Mutating a helical minibinder against a Eubacteriales transcriptional regulator

The target is a transcriptional regulator from Eubacteriales, possibly just one domain of it. The site spans two helices and a neighboring pair of strands joined by a glycine-rich loop.

Target sequence: MLITREADYALRIMRALAGGEQRTAADICQQEQIPDQFVYKIAKKLEKAGFIKIVRGAEGGCRLAVDLRTVSVYDLMEALDTDRLVNACMQPGYRCNWQEAHIEPCGFHRRFEEIQERMDALLRSYSIDWLLYGRCL

Starting binder, 78 residues: QSISEIIREIEEIEREIEELDEFIDELEEKLEEAEDEDDQEELEELIDDAEKKVFLANIRLTKRKRRLPRLIRERFFQ

Modelled complex:
């Protein structure tokens, strides 16, 4: 599934922060119906990708670190290490036993490669801001 | 749960966060001076674990702080 539960919660975190204010993790979870046990892992991945900042301390919380108009669905999936490949043979270093036995290029591999490129371009064309508000970029 | 109990819990969590923040600061100083990659990875893991503890403590703190105004209203302003 391309939009995993982890991606859904990540979108909810960013929606809660879209106003630009710092918010506590508890408030984010309450507003967005995110179970407490999942929020740190996801918030940390978003911070490592540079999308949010986690502010430490008793007065801490989370805030956006980027403009959501500049973050694509593709960028989110990369930040979460989401598997978006249409076929296992798209993985770097994949060894296809059929191709090892044949001289001619694999036609399925080539067409799946084209499908993958089109899907990636589509994912890059939609921002998180668009997901929230329907505003075109 | 009494109002005084919740205030004590809030103060305990605030102390926990302060102590963890100080511990993280100490680990970050050690990480800046570490030259060995294995030591750096170990320190980064300790920092991540401590940061997680602060994050989760902040959730517990916020929930207690949220309850206190409700308890005061219910007890004194019915």
């Amino acid at each position: 599934m391309l939009i995993t539960r982890e991606a859904d919660y990540a979108l909810r975190i960013m929606r809660a922060l879209a106003g630009g204010e710092q918010r506590t993790a508890a408030d984010i979870c309450q507003q967005e119906q995110i179970p407490d046990q999942f929020v740190y892992k996801i918030a940390k991945k978003l911070e490592k990708a540079g999308f949010i900042k986690i502010v430490r301390g008793a007065e801490g919380g989370c805030r956006l670190a980027v403009d959501l108009r500049t973050v694509s669905v593709y960028d989110l999936m990369e930040a979460l290490d989401t598997d978006r490949l249409v076929n296992a043979c798209m993985q770097p270093g994949y060894r296809c036993n059929w191709q090892e036995a044949h001289i001619e290029p694999c036609g399925f591999h080539r067409r799946f490669e084209e499908i993958q490129e089109r899907m990636d371009a589509l994912l890059r064309s939609y921002s998180i801001d668009w997901l929230l508000y329907g505003r075109c970029l | 749960q009494s109002i005084s109990e919740i205030i004590r819990e809030i103060e305990e969590i605030e102390r926990e966060i302060e102590e963890l923040d100080e511990f993280i600061d100490e680990l970050e100083e050690k990480l800046e001076e570490a030259e060995d990659e294995d030591d750096q990875e170990e320190l980064e893991e300790l920092i991540d674990d401590a940061e997680k503890k602060v994050f989760l403590a902040n959730i517990r703190l916020t929930k207690r702080k949220r309850r206190l105004p409700r308890l005061i209203r219910e007890r004194f302003f019915q």

All structures here are computed, so every effect on binding is a prediction, not a measurement.

The binder's first helix initially sets acidic side chains around target Arg56. Its second helix lays Phe55 against target Ala25, Val39, Tyr40, Ala43, Ile54 and Cys62. Each mutant is built on the incumbent, the best design so far, and compared with it.

The predicted outcome of I17T+K63H for engaging the target is a large loss. Binder Ile17 rests on target Gly57 and Ala58, whereas the smaller, polar Thr makes no lasting contact. Binder Lys63 forms a salt bridge with target Asp36, which the shorter, mostly neutral His only grazes. Either change could be responsible.

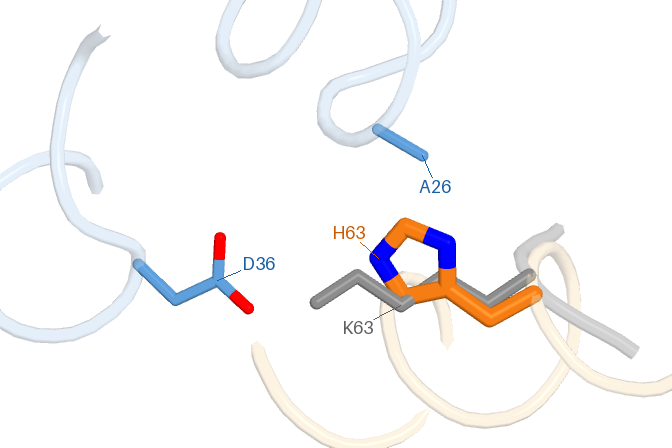
K63H beside target Ala26 and Asp36, with the old side chain gray, the new one orange and target residues blue. Only one of the repeated predictions is pictured each time, with dashes for its possible hydrogen bonds; only those that persist from model to model count as bonds in the text.

With L56F+N58Q, modeled association is favored over the incumbent. Binder Leu56 has no stable contact, but Phe reaches target Tyr40. Binder Asn58 hydrogen-bonds to the backbone of target Gly57 and Ala58; the longer Gln bonds to that of Val55 and Gly57 and lies against Gly60. An amide suits exposed loop backbone, and one aromatic ring suits another, so both may contribute. This becomes the incumbent.

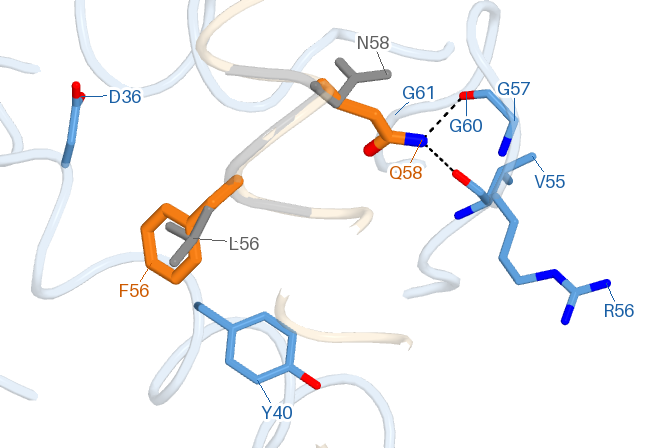
L56F and N58Q with target Tyr40, Val55, Gly57 and Gly60.

My prediction is that I17Q+D21Y+K63F greatly weakens binding. The mutant cannot be placed reliably on the target, so its contacts are unknown. It gives up Ile17's fit on the target loop, Asp21's bonds to target Arg56 and Gly57, and Lys63's pairing with target Asp36, plausibly too much at once.

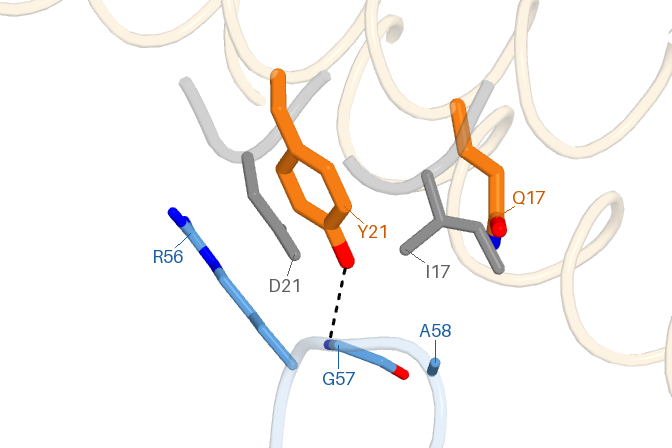
I17Q and D21Y near target Arg56, Gly57 and Ala58.

For this binder, K52R+Q58F+K65E is expected to hinder binding severely. Again no trustworthy arrangement emerges. In the incumbent, Lys52 leans on target Tyr40, Gln58 bonds to target backbone, and Lys65 pairs with target Glu59. A Phe side chain cannot make those hydrogen bonds, and Glu65 would likely repel Glu59.

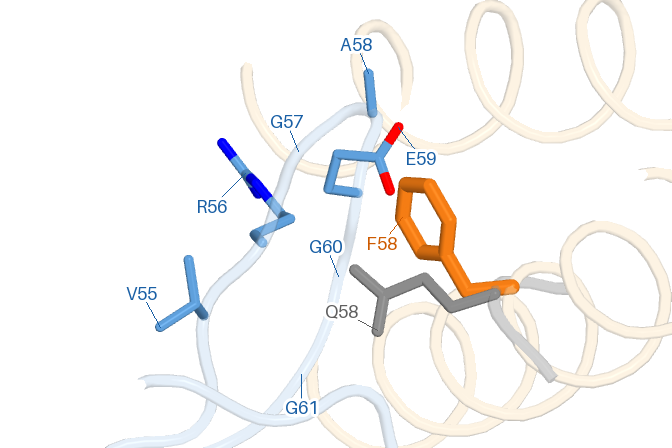
Q58F against the target stretch from Val55 to Gly61.

E14K+A50V+K65R brings a computed improvement in engagement and takes over as incumbent. The contacts don't explain why. Binder position 14 brushes target Ala58 before and after, position 50 has no regular partner, and Arg65 keeps the salt bridge Lys made with target Glu59.

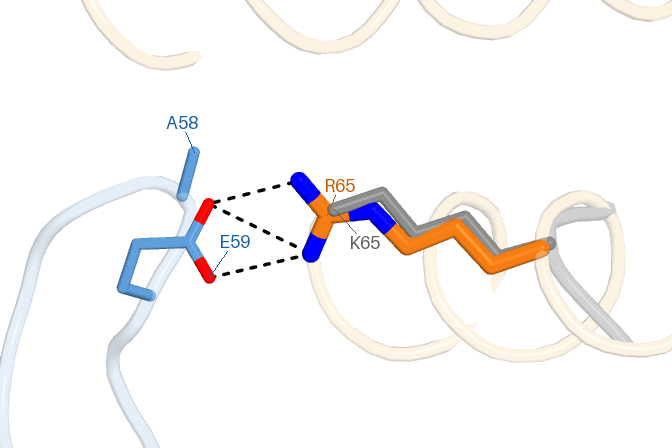
K65R next to target Ala58 and Glu59.

For the binder carrying K63R+R65K, predicted association is on par with the incumbent, which stays. The salt bridges to target Asp36 and Glu59 both survive, suggesting that either basic residue can serve. Binder Phe56 picks up target Asp36, while binder Arg66 loses contacts with target Ala26 and Gln30.

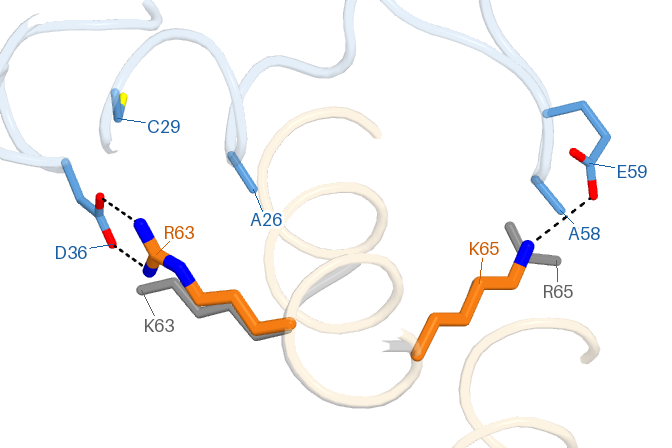
K63R and R65K with target Ala26, Asp36, Ala58 and Glu59.

I expect D25G+E51D to leave binding about unchanged, and it is not kept. Binder position 25 loses its salt bridge to target Arg56. However, Asp51 retains Glu's pairing with target Lys44, adds one with Arg56 and hydrogen-bonds to target Tyr40, which may compensate.

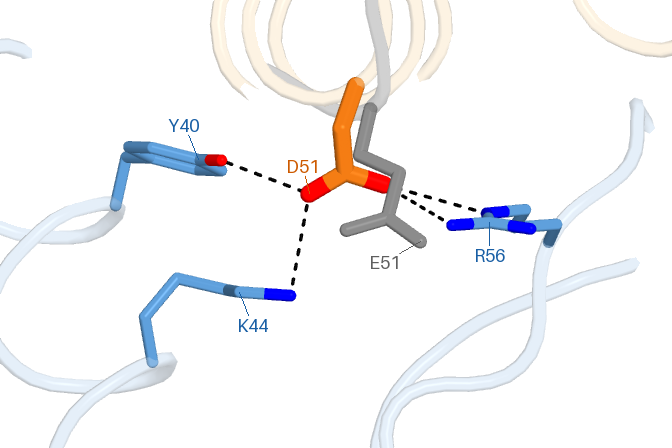
E51D among target Tyr40, Lys44 and Arg56.

D21N+L61P hinders modeled binding badly. Binder Asn21 still hydrogen-bonds to target Arg56 but lacks Asp's charge. Binder Leu61 covers target Ala58, whereas Pro only skims target Thr24 and Asp27. Proline disrupts helices, which could explain why binder Ile59, Thr62 and Lys63 lose contacts too.

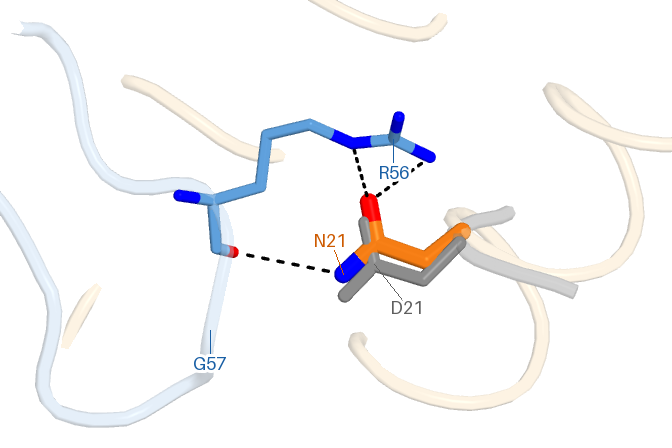
D21N beside target Arg56 and Gly57.

The computed result of D48R+Q58I+K63W is a large loss. Binder position 48 is marginal to the interface either way. Ile58 touches target Gly57 but cannot reproduce Gln's hydrogen bonds, and Trp63 trades the salt bridge with target Asp36 for packing on Ala26 and Gln30. Greasy contact seems a poor substitute for these polar pairings.

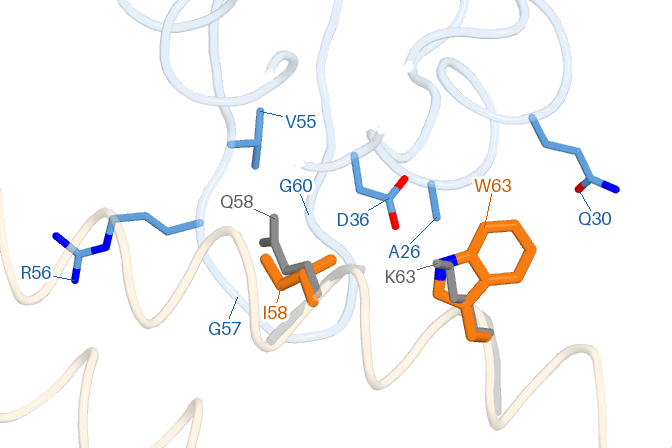
Q58I and K63W with target Ala26, Gln30, Asp36, Val55 and Gly57.

With D48N+K52R+L61P, association is predicted to be strongly disfavored. Binder Asn48 gains a hydrogen bond to target Tyr40, and Arg52 lies on that ring as Lys did. Pro61 again abandons target Ala58, and binder Arg66 loses packing on target Ala26 and Gln30. The proline is the natural suspect, though it is never tested alone.

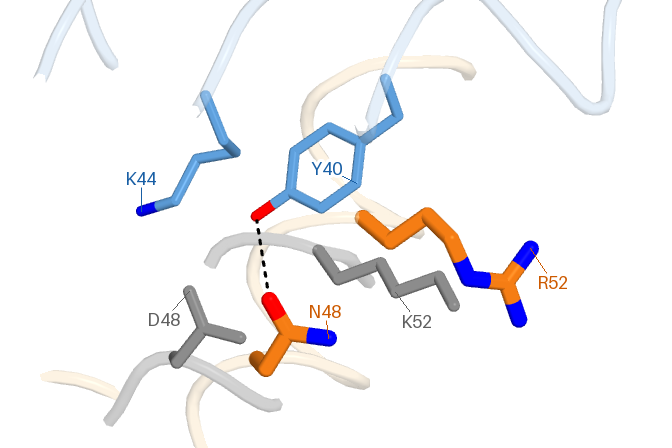
D48N and K52R near target Tyr40 and Lys44.

My reading of the model is that D25Q+E51L+R66M weakens binding. Binder Gln25 drops the salt bridge to target Arg56, and this time position 51 offers no replacement charge: Leu packs against Arg56 and gives up target Lys44. Binder Asp21 also loses its bridge to Arg56. Met66 hardly reaches target Asp27 and Gln30, both of which Arg bonded to.

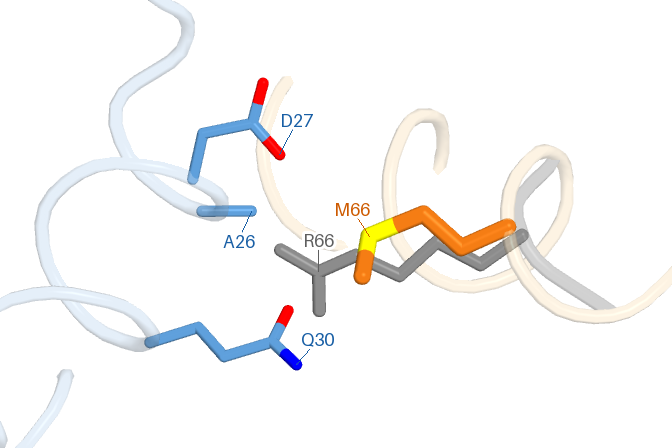
R66M beside target Ala26, Asp27 and Gln30.

D48Q+K52N+L61M is predicted to hinder binding heavily. Locally little looks amiss: binder Gln48 gains a backbone hydrogen bond to target Tyr40, Asn52 still touches that ring, and Met61 still covers target Ala58. The cost may be indirect, since binder Phe56 leaves Tyr40 and binder Gln58 loses target Val55 and Gly60.

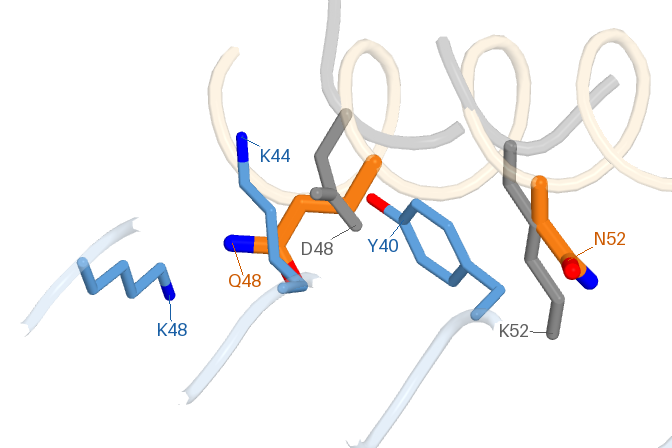
D48Q and K52N with target Tyr40, Lys44 and Lys48.

The modeled outcome of I59M+K63R+P69E is an improvement, making it the incumbent. Binder Ile59 touches target Ala25 and Ala26, and the longer, flexible Met extends to Asp36 and Val39 as well. Arg63 keeps the bridge to target Asp36 and adds packing on Ala26, while position 69 stays out of contact. Binder Thr62 gains a hydrogen bond to target Thr24, and Arg66 retains only target Asp27. Since K63R appeared earlier in a neutral mutant, Met59 is a plausible contributor, but nothing isolates it.

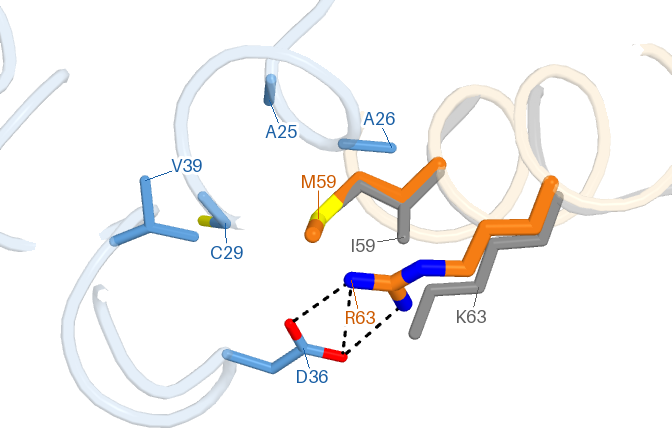
I59M and K63R with target Ala25, Ala26, Asp36 and Val39.

For E33Q+R66N, computed association matches the incumbent, which stays. Binder position 33 has no steady partner. Asn66 replaces Arg's salt bridge to target Asp27 with a hydrogen bond, apparently enough here.

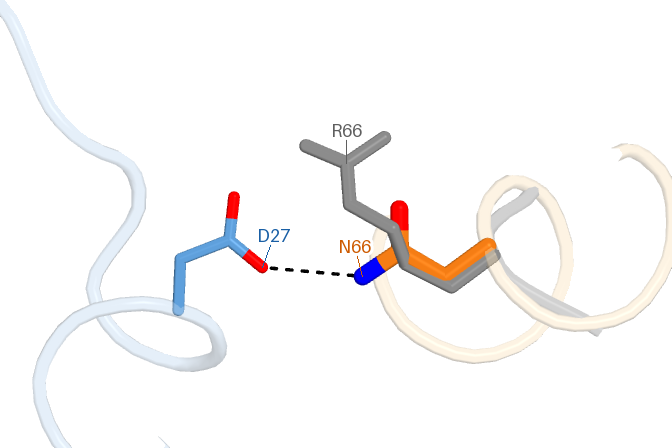
R66N next to target Asp27.

My expectation is that E26R+K30I leaves binding essentially unchanged, so it is not adopted. Neither binder position engages the target before or after, which probably explains why even a charge reversal passes unnoticed.

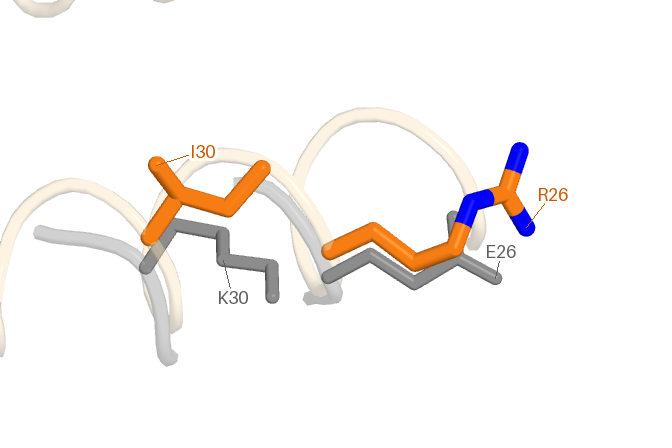
E26R and K30I, with no target residue close enough to draw.

D38L+Q40R is binding-neutral in the prediction and is also left behind. These positions on the binder's second helix hold no contact with the target, and neither Leu nor Arg creates one.

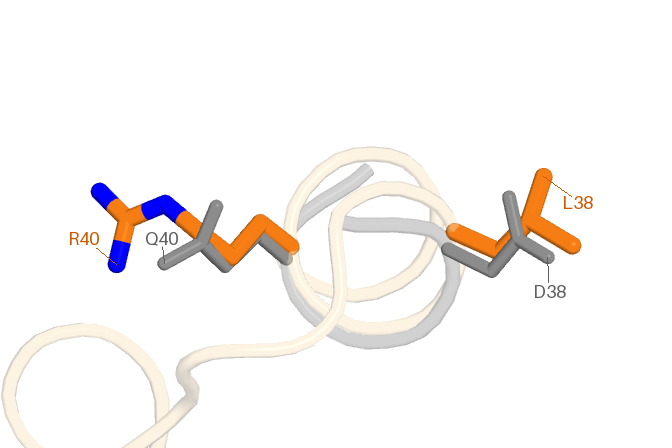
D38L and Q40R, with no target residue near enough to show.

E19R+D38L+R66N gives no real change in predicted engagement, and the incumbent stands. Binder positions 19 and 38 remain off the interface. Asn66 again hydrogen-bonds to target Asp27, supporting the idea that a charge is optional there.

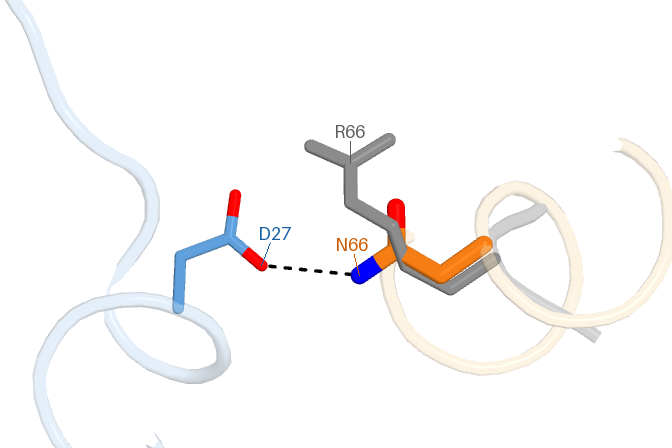
R66N with target Asp27.

For the binder carrying I17V+R63M+R66S, modeled association is disfavored relative to the incumbent. The shorter Val17 keeps target Gly57 but loses Ala58. Uncharged Met63 only grazes target Asp36, and Ser66 no longer holds target Asp27. Binder Glu28 also loses its bridge to target Arg56, so the cost may be shared.

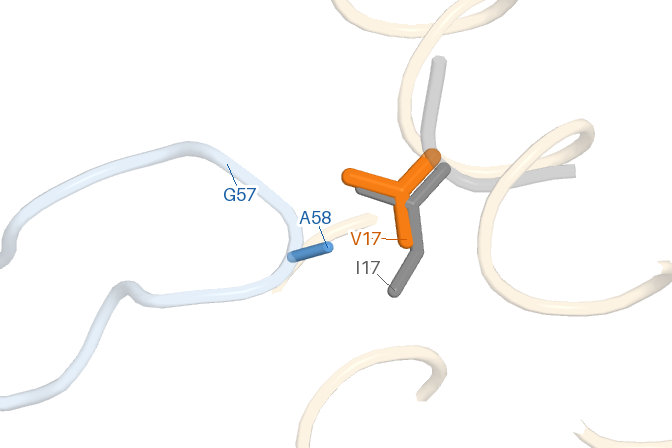
I17V beside target Gly57 and Ala58.

The best design overall carries E14K+A50V+L56F+N58Q+I59M+K63R+K65R+P69E. It is predicted to bind far better than the starting binder, with a confidently modeled interface.

Final sequence: QSISEIIREIEEIKREIEELDEFIDELEEKLEEAEDEDDQEELEELIDDVEKKVFFAQMRLTRRRRRLERLIRERFFQ

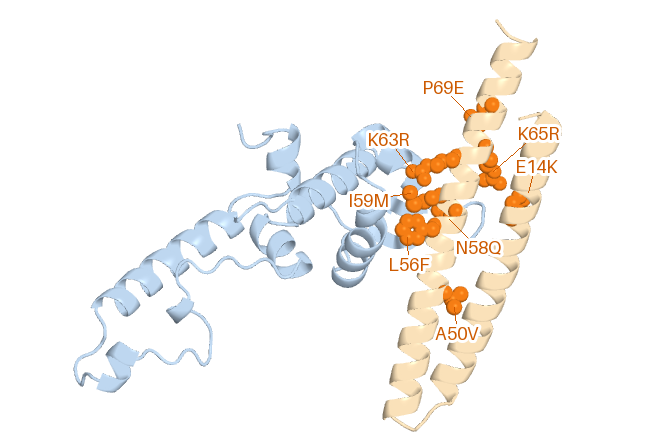
The final complex, with the target pale blue, the binder pale orange and side chains that differ from the start as orange spheres.

What the predictions favor against this target is a nonpolar center surrounded by matched polar groups. At the center, binder Phe55, never mutated, sits among target Ala25, Val39, Tyr40, Ala43 and Ile54, helped by an aromatic at 56 and Met at 59. Along the target's loop, they favor Gln at 58 for backbone hydrogen bonds, with Ile17 and Leu61 covering target Ala58.

Around that center, they favor binder acids at 21, 28 and 51 facing target Arg56 and Lys44; Asp25 appears dispensable when Asp51 reaches Arg56. Binder positions 63 and 65 prefer Lys or Arg opposite target Asp36 and Glu59, and 66 accepts Arg or Asn opposite Asp27.

Avoid proline at 61, nonpolar residues at 58, smaller or polar residues at 17, and loss of charge at 21, 63 or 65. Each warning is an inference from mutants with several changes. Mutations tried away from the interface at binder positions 19, 26, 30, 33, 38 and 40 make little predicted difference.